The starting design was an antibody Fv modelled against a helix-turn-helix domain-containing protein from Bacillales, where it sat across a helical surface and the adjoining strands and loop.

Target sequence: MTVEVATNELEDIITKAVQKAIQAAHHEFIDSGWLSLKEGAKYAGVSYNTLMKYRTLGLQVCEIDGVKRISRKEIDRFFQEHSF

Starting design: VH: QVQLVQSGAEVKKPGASVKVSCKASGYTFTEFDMHWVRQAPGQGLEWMGYIFPRNGNTKYNEKFRGKATMTSDTSASTAYMELSSLRSDDTAVYYCARDSDSDESFGYWGQGTTVTVSS VL: DIVMTQSPSTLSASVGDRVTITCKASQDVFDDLAWYQQKPGKAPKLLISDATTLQSGVPSRFSGSGSGTEFTLTISSLQPDDFATYFCQQYYFSATTFGQGTKLEIK

The predicted pose of the binder on its target:
Amino acid sequence: MTVEVATNELEDIITKAVQKAIQAAHHEFIDSGWLSLKEGAKYAGVSYNTLMKYRTLGLQVCEIDGVKRISRKEIDRFFQEHSF
Amino acid sequence: QVQLVQSGAEVKKPGASVKVSCKASGYTFTEFDMHWVRQAPGQGLEWMGYIFPRNGNTKYNEKFRGKATMTSDTSASTAYMELSSLRSDDTAVYYCARDSDSDESFGYWGQGTTVTVSS
Amino acid sequence: DIVMTQSPSTLSASVGDRVTITCKASQDVFDDLAWYQQKPGKAPKLLISDATTLQSGVPSRFSGSGSGTEFTLTISSLQPDDFATYFCQQYYFSATTFGQGTKLEIK
């Protein structure tokens, strides 16, 4: 069972975090915790196709201010849940 | 190999509706968004929206909200796009497209479905 | 909405010429920019993604450059097969948008 969508109450927090993450990545602060899908795949050590497979297995992606994002915490949670 | 095969050309009268299909093969249908792109005669490409087949979530270009309805049938690995209340300016080629293997560019395209709306 | 503006709209050139097509984004799209080639009656074909990454099977005479808001597609030595319409696309925003197209014609 996957958790699909962040609530509207979370959107403001995500927007601020995403804007900060974009600026920090541009200014050498790469770890706001919110990544593009390409950056998320690189963080997870997998291909883009594999990250897309993870979405069907329950990895959560959010969209804030028109931009798809995935948090490092969500990637870590997903790996934790699939660890043995 | 990834293939997207679309339904055939349609000729419709104004006020009718049309449903275009896009059958996917060569990958797991629920892994990727399926996008729809319109190209009016002699014009450029317009993104219409996408559906994520795993959960049915959609995002529409605001221009097409209320005009286009995107659905999918995961058991048939098929995405659908329905246009309602057709007008002559809905005459176009309609494409389905999927993300590339490495990014969100469109690496895979259906062959296109020509919809002609004439009185 | 992000507007993608291509120039020129039409380009006449000869086989062997070096040609350059530009694409300007109305906002920063970083390097999330693709280039497509389309021939009449055919679906678009992806040439370049991420501004500079040449797709498998695309001839090396095609190259992309730029980042942020200004991007360039270059064909270093034009071949007969290259006469087509070219589109840029930004996919930084999920409401992705295309440029209006550049038609490359034989002189």
């Amino acid at each position: 069972m996957t958790v699909e969508v962040a609530t509207n109450e979370l959107e403001d927090i995500i927007t601020k975090a995403v804007q900060k993450a974009i600026q920090a990545a541009h200014h050498e602060f790469i770890d706001s915790g919110w990544l593009s899908l390409k950056e998320g795949a690189k963080y997870a050590g997998v291909s883009y196709n594999t990250l897309m497979k993870y979405r069907t297995l329950g990895l959560q992606v959010c969209e804030i201010d028109g931009v798809k994002r995935i948090s490092r915490k969500e990637i870590d949670r997903f790996f934790q849940e699939h660890s043995f | 190999q990834v293939q997207l095969v679309q339904s055939g050309a349609e000729v419709k009268k104004p006020g009718a509706s049309v449903k275009v299909s896009c059958k996917a093969s060569g990958y797991t249908f629920t892994e990727f968004d399926m996008h729809w792109v319109r190209q009016a005669p002699g014009q450029g490409l317009e993104w219409m929206g996408y559906i994520f087949p795993r959960n049915g979530n959609t995002k529409y270009n605001e221009k097409f909200r209320g005009k286009a309805t995107m659905t999918s049938d995961t058991s048939a690995s098929t995405a659908y796009m329905e246009l309602s209340s057709l007008r002559s300016d809905d005459t176009a080629v309609y494409y389905c497209a999927r993300d590339s293997d490495s990014d969100e560019s469109f690496g895979y395209w259906g062959q296109g479905t020509t919809v002609t709306v004439s009185s | 909405d992000i507007v993608m503006t291509q120039s020129p709209s039409t380009l006449s050139a000869s086989v062997g010429d070096r040609v350059t097509i530009t694409c300007k984004a109305s906002q920063d799209v970083f390097d999330d920019l693709a280039w497509y080639q389309q021939k009449p009656g055919k679906a678009p074909k992806l040439l370049i993604s991420d501004a500079t990454t040449l797709q498998s099977g695309v001839p090396s005479r095609f190259s992309g450059s730029g980042s942020g808001t200004e991007f360039t597609l270059t064909i270093s030595s034009l071949q007969p097969d290259d006469f087509a319409t070219y589109f840029c696309q930004q996919y930084y925003f999920s409401a992705t948008t295309f440029g209006q197209g550049t038609k490359l014609e034989i002189k």

All structures and outcomes were computed rather than measured, so every effect on binding is a prediction. HC and LC mark the binder's heavy and light chains, and residues without either label belong to the target. Numbering runs sequentially along each chain.

On the helical side, the HC loops met Tyr48, Asn49, Met52, Lys53 and Thr56, while LC Asp31, LC Asp32 and LC Asp50 formed salt bridges with Lys38. HC Asp33 paired with both Arg55 and Lys68. On the strand side, HC Lys59 paired with Glu63, and CDR-L3 lay against Gly66, Val67 and Lys68. Each round tested a substitution in the best design so far, called the reference.

Round 1 changed LC Asp32, one of the partners of Lys38, to Gln. The binder's predicted hold on the target was essentially unchanged, and the starting design remained the reference. The glutamine lost the salt bridge and only grazed Ser36. The other acidic residues around Lys38 may have made this charge dispensable.

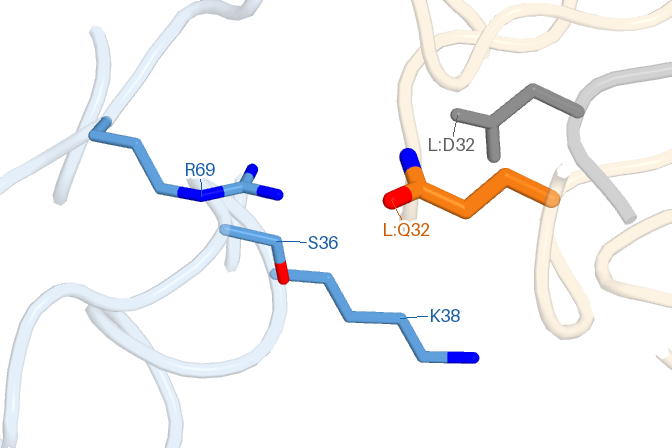
LC Asp32 to Gln near Ser36, Lys38 and Arg69, with the old side chain gray, the new one orange and target residues blue. Each close-up shows one of several predicted models, with close polar atoms joined by dashes; the text follows the consensus of the predictions, so the two can differ.

Round 2 changed HC Phe32, which rested against Asn49 and Met52, to Tyr. The variant was predicted to bind about as well as the reference and was not kept. The tyrosine contacted Tyr48 and Met52 and hydrogen-bonded to Asn49, but HC Asp101 lost its own bond to Asn49, suggesting an even trade.

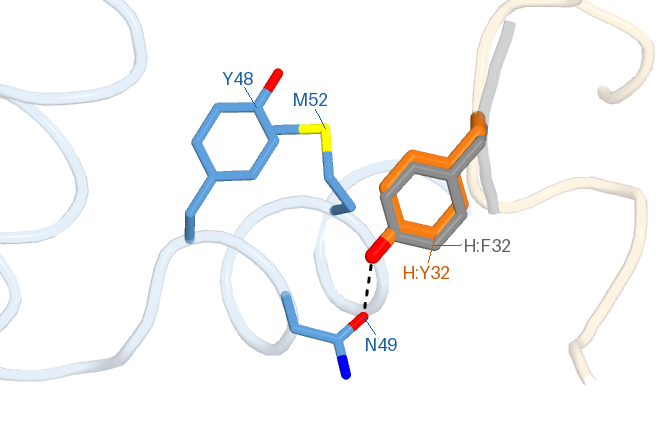
HC Phe32 to Tyr, with Tyr48, Asn49 and Met52.

Round 3 changed LC Phe30, a CDR-L1 residue with no consistent target contact, to Arg. The substitution enhanced predicted affinity, and the variant became the reference. The arginine made no consistent contact either. Elsewhere, HC Glu31 came against Thr56, and HC Thr30 lost its hydrogen bond to that residue. These contacts did not explain the gain.

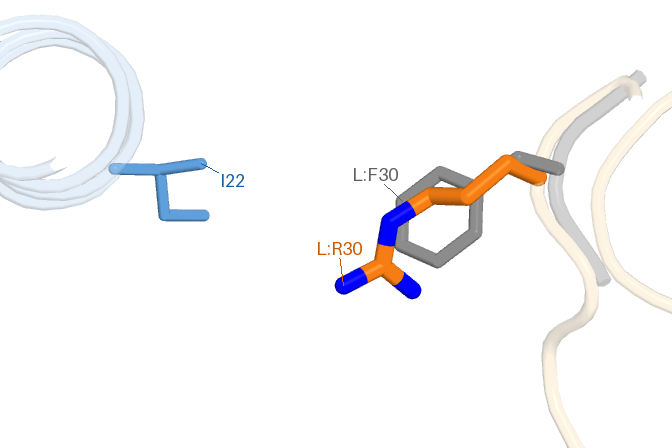
LC Phe30 to Arg, with the target's Ile22.

In round 4, HC Lys59, the CDR-H2 salt-bridge partner of Glu63, was changed to His. The modelled hold on the target loosened, and the lysine stayed. The variant could not be placed on the target reliably. Histidine is shorter and mostly uncharged at neutral pH, so it was probably a poor partner for the glutamate.

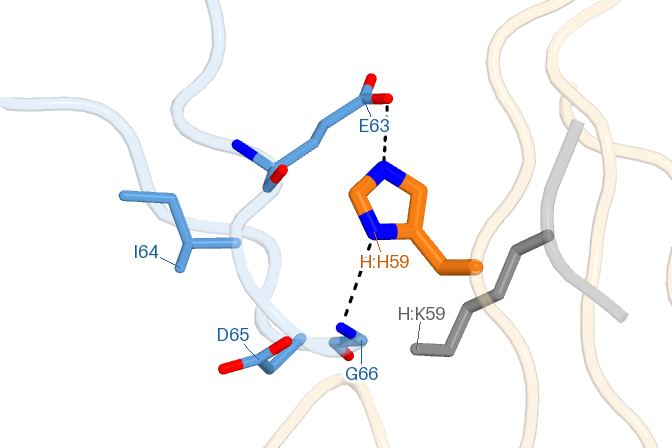
HC Lys59 to His, with Glu63, Ile64, Asp65 and Gly66.

Round 5 changed HC Asp103, in CDR-H3 and only marginally in contact with Tyr48, to Val. This variant was expected to bind more avidly than the reference and replaced it. The valine settled against Lys38. Lysine has a long hydrocarbon stem beneath its charged tip, which may have suited a compact nonpolar neighbour.

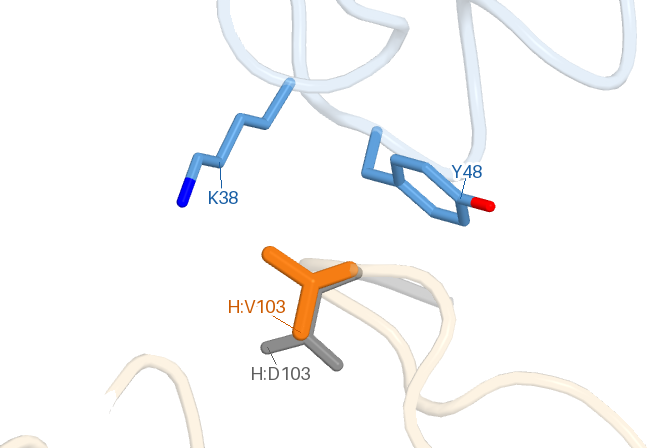
HC Asp103 to Val, with Lys38 and Tyr48.

Round 6 changed LC Phe93, which lay against Val67, to Arg. Computed affinity fell sharply, and the substitution was dropped. The arginine still touched Val67 and hydrogen-bonded to the Asp65 backbone, while HC Tyr50 gained a bond to Glu63. However, LC Tyr92 left Val67, and LC Ser94, though now resting against Gly66, lost a hydrogen bond to its backbone and the contact with Lys68. The new polar bonds apparently could not compensate for the disturbed fit of CDR-L3.

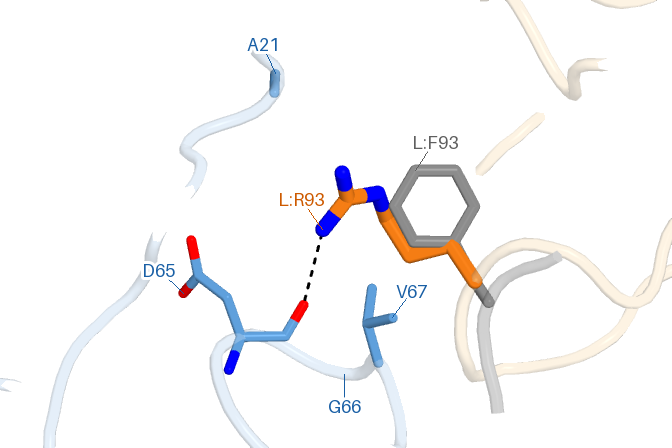
LC Phe93 to Arg near Asp65, Gly66 and Val67, with the old binder laid onto the new pose.

In round 7, HC Asp99, a CDR-H3 residue that both leaned on Tyr48 and hydrogen-bonded to it, was changed to Ser. The predicted hold weakened, and the reference stood. The serine only brushed Tyr48, although HC Glu104 gained contact with that residue. Serine was probably too short to preserve the hydrogen bond.

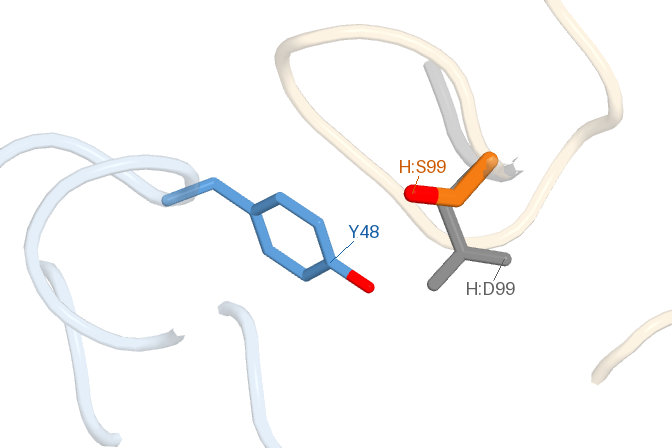
HC Asp99 to Ser, with Tyr48.

Round 8 changed HC Val103, which rested on Lys38, to Trp. The variant was predicted to bind far less avidly than the reference, so valine was retained. Modelling gave no dependable binding arrangement. Together with the aspartate result, this suggested a site that favored a small nonpolar group but lacked room for an indole ring.

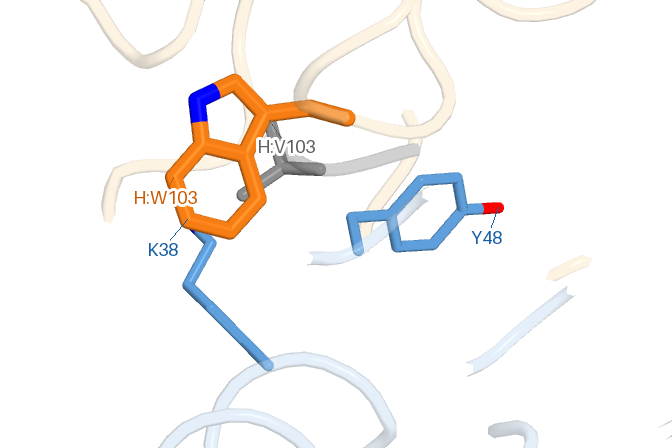
HC Val103 to Trp, with Lys38 and Tyr48.

Round 9 changed HC Phe52, whose CDR-H2 side chain lay against Arg55, to Leu. The substitution seemed to leave modelled affinity intact and was not carried forward. The leucine scarcely reached Arg55. The salt bridge from HC Asp33 to Arg55 and the bond from HC Arg54 to the Thr56 backbone also disappeared, while HC Glu104 gained contact with Tyr48. Why these losses cost so little was unclear.

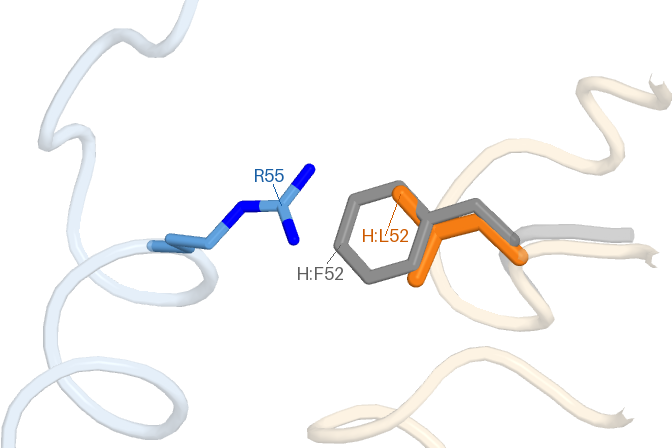
HC Phe52 to Leu, with Arg55.

In round 10, HC Glu104, a CDR-H3 residue that contacted Leu37 in the reference, was changed to Asp. The computed hold loosened greatly, and the glutamate was kept. No well-defined complex emerged. Because the substitution preserved the charge and removed just one methylene, reach or loop geometry was the likely cause.

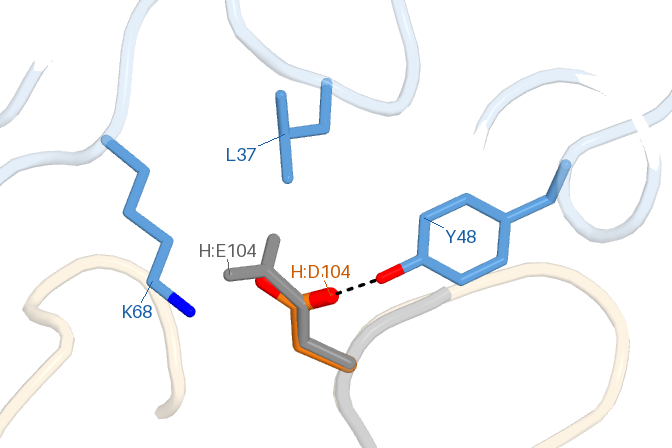
HC Glu104 to Asp, with Leu37, Tyr48 and Lys68.

Round 11 changed HC Tyr50, which pressed against Lys68 from CDR-H2, to His. The variant was expected to bind much less avidly than the reference and was set aside. Its position on the target was uncertain. The smaller, more polar ring may have failed to cover the lysine side chain as tyrosine did.

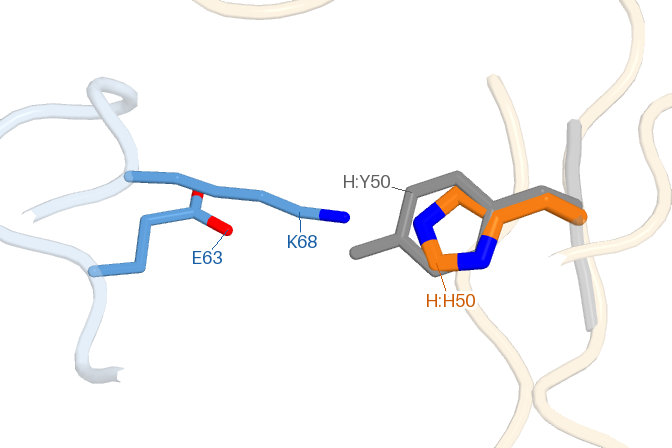
HC Tyr50 to His near Glu63 and Lys68, with the variant laid onto the earlier design's pose.

Round 12 changed LC Ser94 to Arg. The serine hydrogen-bonded to Glu63, engaged the Gly66 backbone through both its own backbone and its side chain, and touched Lys68. Predicted affinity dropped steeply, and the serine stayed. No reliable complex was obtained. A long, positive side chain probably fitted poorly into this close network beside Lys68.

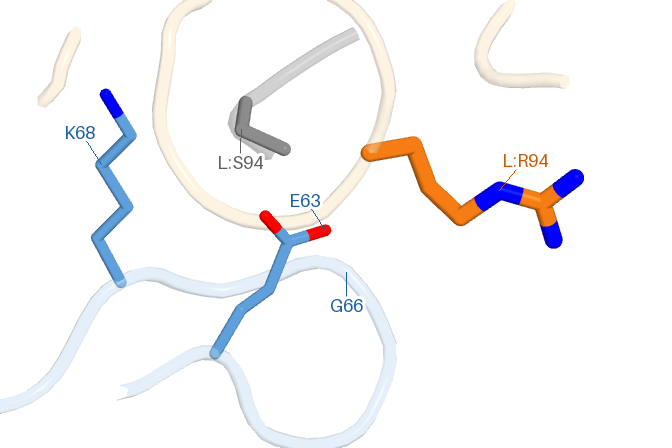
LC Ser94 to Arg near Glu63, Gly66 and Lys68, with the variant laid onto the earlier design's pose.

In round 13, HC Ser102, a CDR-H3 residue that only skimmed Lys38 and Tyr48, was changed to Met. The modelled hold became far weaker, leaving the reference in place. The methionine made just a glancing contact with Tyr48. LC Asp50 lost its packing against Lys38, and HC Glu31 gained contact with Met52. These small shifts did not explain so large a loss, although the loop may have needed a small residue here.

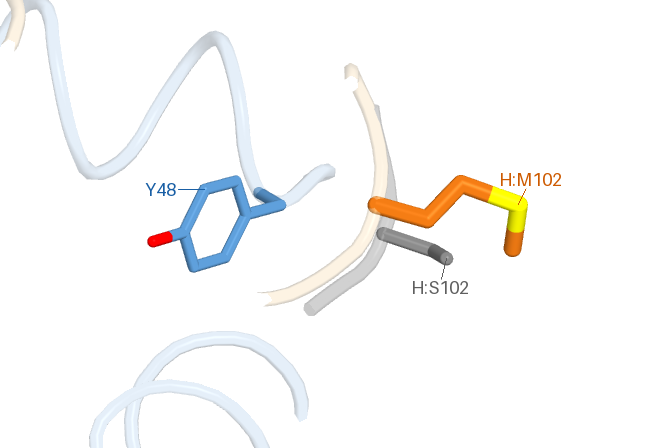
HC Ser102 to Met, with Tyr48.

Round 14 changed LC Ser94, with its bonds to Glu63 and Gly66 and its contact with Lys68, to Leu. The variant was predicted to bind far less avidly than the reference and was discarded. It could not be positioned with confidence. Since charged and nonpolar replacements fared alike, added bulk and loss of the hydroxyl were the likely shared causes.

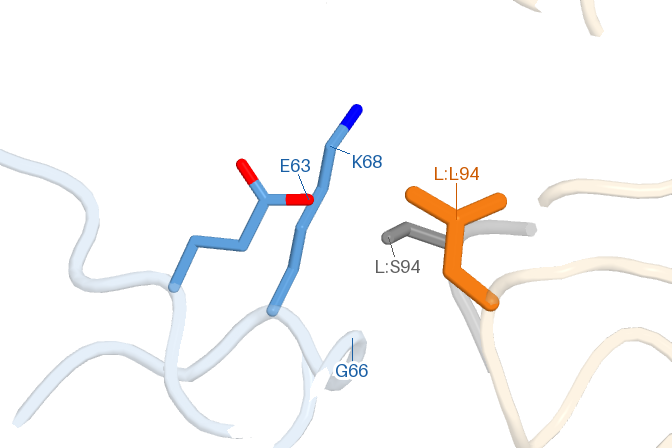
LC Ser94 to Leu, with Glu63, Gly66 and Lys68.

Round 15 changed HC Asp33, the CDR-H1 residue salt-bridged to both Arg55 and Lys68, to Gln. The substitution greatly diminished computed affinity and was not adopted. The models did not settle on a trustworthy arrangement. A neutral amide presumably could not replace a carboxylate that linked positive residues on a helix and a strand.

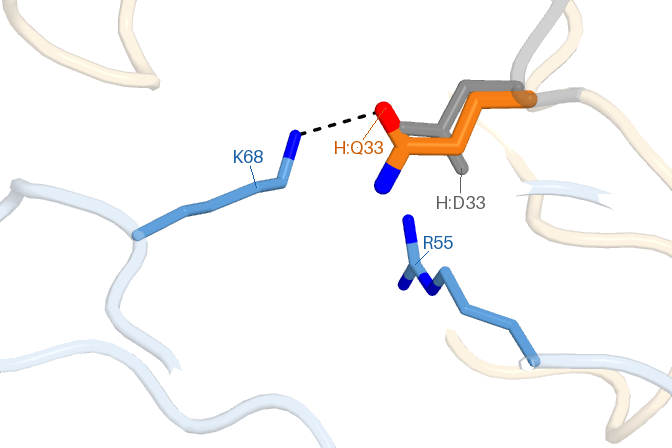
HC Asp33 to Gln, with Arg55 and Lys68.

In round 16, HC Glu31 was changed to Tyr. In the reference, this CDR-H1 glutamate lay against Lys53 and Thr56, and its backbone hydrogen-bonded to Arg55. The predicted hold tightened greatly, and the variant became the reference. The tyrosine kept the same contacts, and HC Tyr50 gained a hydrogen bond to Lys68. A broad ring may have covered the Lys53 stem and the Thr56 methyl group better, without the cost of partly burying a charge.

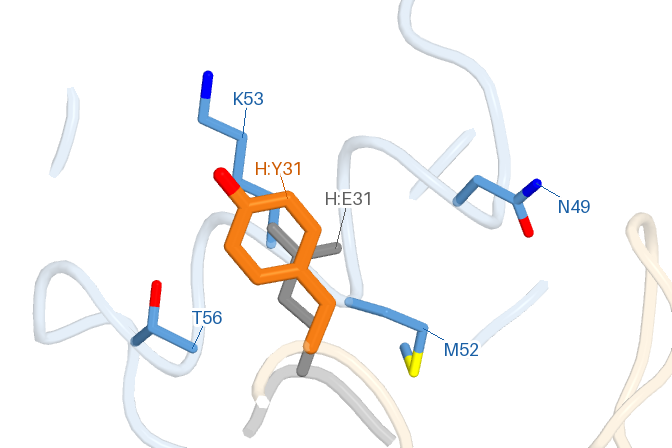
HC Glu31 to Tyr, with Asn49, Met52, Lys53 and Thr56.

Round 17 changed HC Phe32, still against Asn49 and Met52, to Pro. The variant was expected to bind far less avidly than the reference and was dropped. The proline lost both contacts and only grazed Arg55. LC Asp50 also lost its packing against Lys38, though HC Phe52 gained contact with Thr56. As tyrosine had been tolerated here, the loss plausibly reflected the missing aromatic ring, proline's restricted backbone, or both.

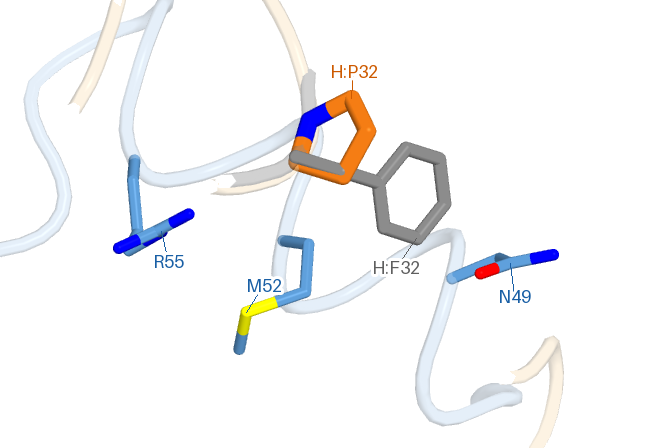
HC Phe32 to Pro, with Asn49, Met52 and Arg55.

Round 18 changed HC Arg54, a CDR-H2 residue that touched Thr56 and hydrogen-bonded to its backbone, to His. The substitution enhanced modelled affinity and was carried forward. The histidine stayed against Thr56 without the hydrogen bond, so the contacts alone did not account for the gain. A compact, largely neutral ring may have been easier to accommodate near the positive Arg55.

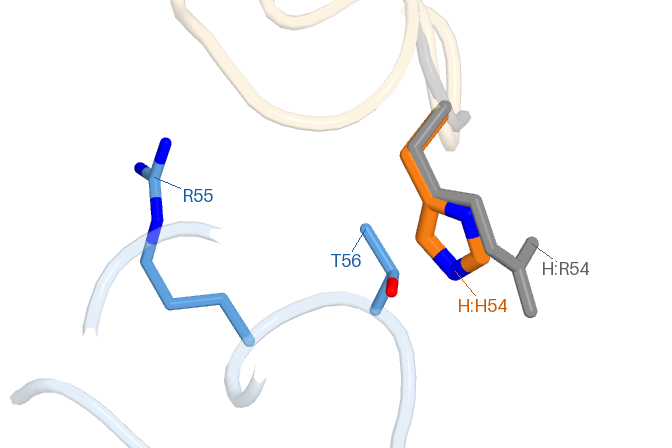
HC Arg54 to His, with Arg55 and Thr56.

The best design of the series combined LC Phe30 to Arg, HC Asp103 to Val, HC Glu31 to Tyr and HC Arg54 to His. It was predicted to bind far better than the starting design, and its interface was modelled with confidence.

Final design: VH: QVQLVQSGAEVKKPGASVKVSCKASGYTFTYFDMHWVRQAPGQGLEWMGYIFPHNGNTKYNEKFRGKATMTSDTSASTAYMELSSLRSDDTAVYYCARDSDSVESFGYWGQGTTVTVSS VL: DIVMTQSPSTLSASVGDRVTITCKASQDVRDDLAWYQQKPGKAPKLLISDATTLQSGVPSRFSGSGSGTEFTLTISSLQPDDFATYFCQQYYFSATTFGQGTKLEIK

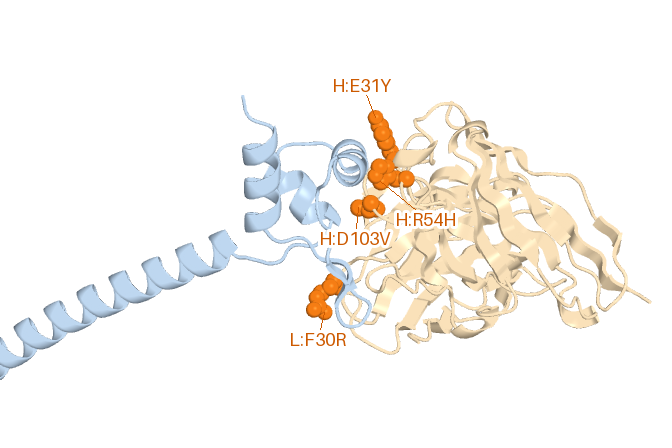
The whole final complex, with the target pale blue, the binder pale orange and the side chains that differ from the start as orange spheres.

Overall, the predictions favored a binder that matched the target's central charges and hydrogen-bonding groups closely. This meant an acid at HC 33 for Arg55 and Lys68, a lysine at HC 59 for Glu63, an aspartate at HC 99 for Tyr48, and a small hydroxyl-bearing residue at LC 94 for Glu63 and Gly66. Around these, they favored aromatic cover: tyrosine at HC 31 over Lys53 and Thr56, phenylalanine or tyrosine at HC 32 against Asn49 and Met52, tyrosine at HC 50 on Lys68, and phenylalanine at LC 93 on Val67. They also preferred a compact nonpolar residue at HC 103 beside Lys38, the full length of glutamate at HC 104 beside Leu37, and histidine at HC 54 beside Thr56. Arginine at LC 30 ranked higher without an evident contact, while LC 32 and HC 52 each tolerated the one replacement tried.

The predictions disfavored added bulk at LC 94 and HC 102, a large ring at HC 103, proline at HC 32 and arginine at LC 93. They likewise argued against removing the charge at HC 33 or HC 59, or shortening the side chain at HC 50, HC 99 or HC 104.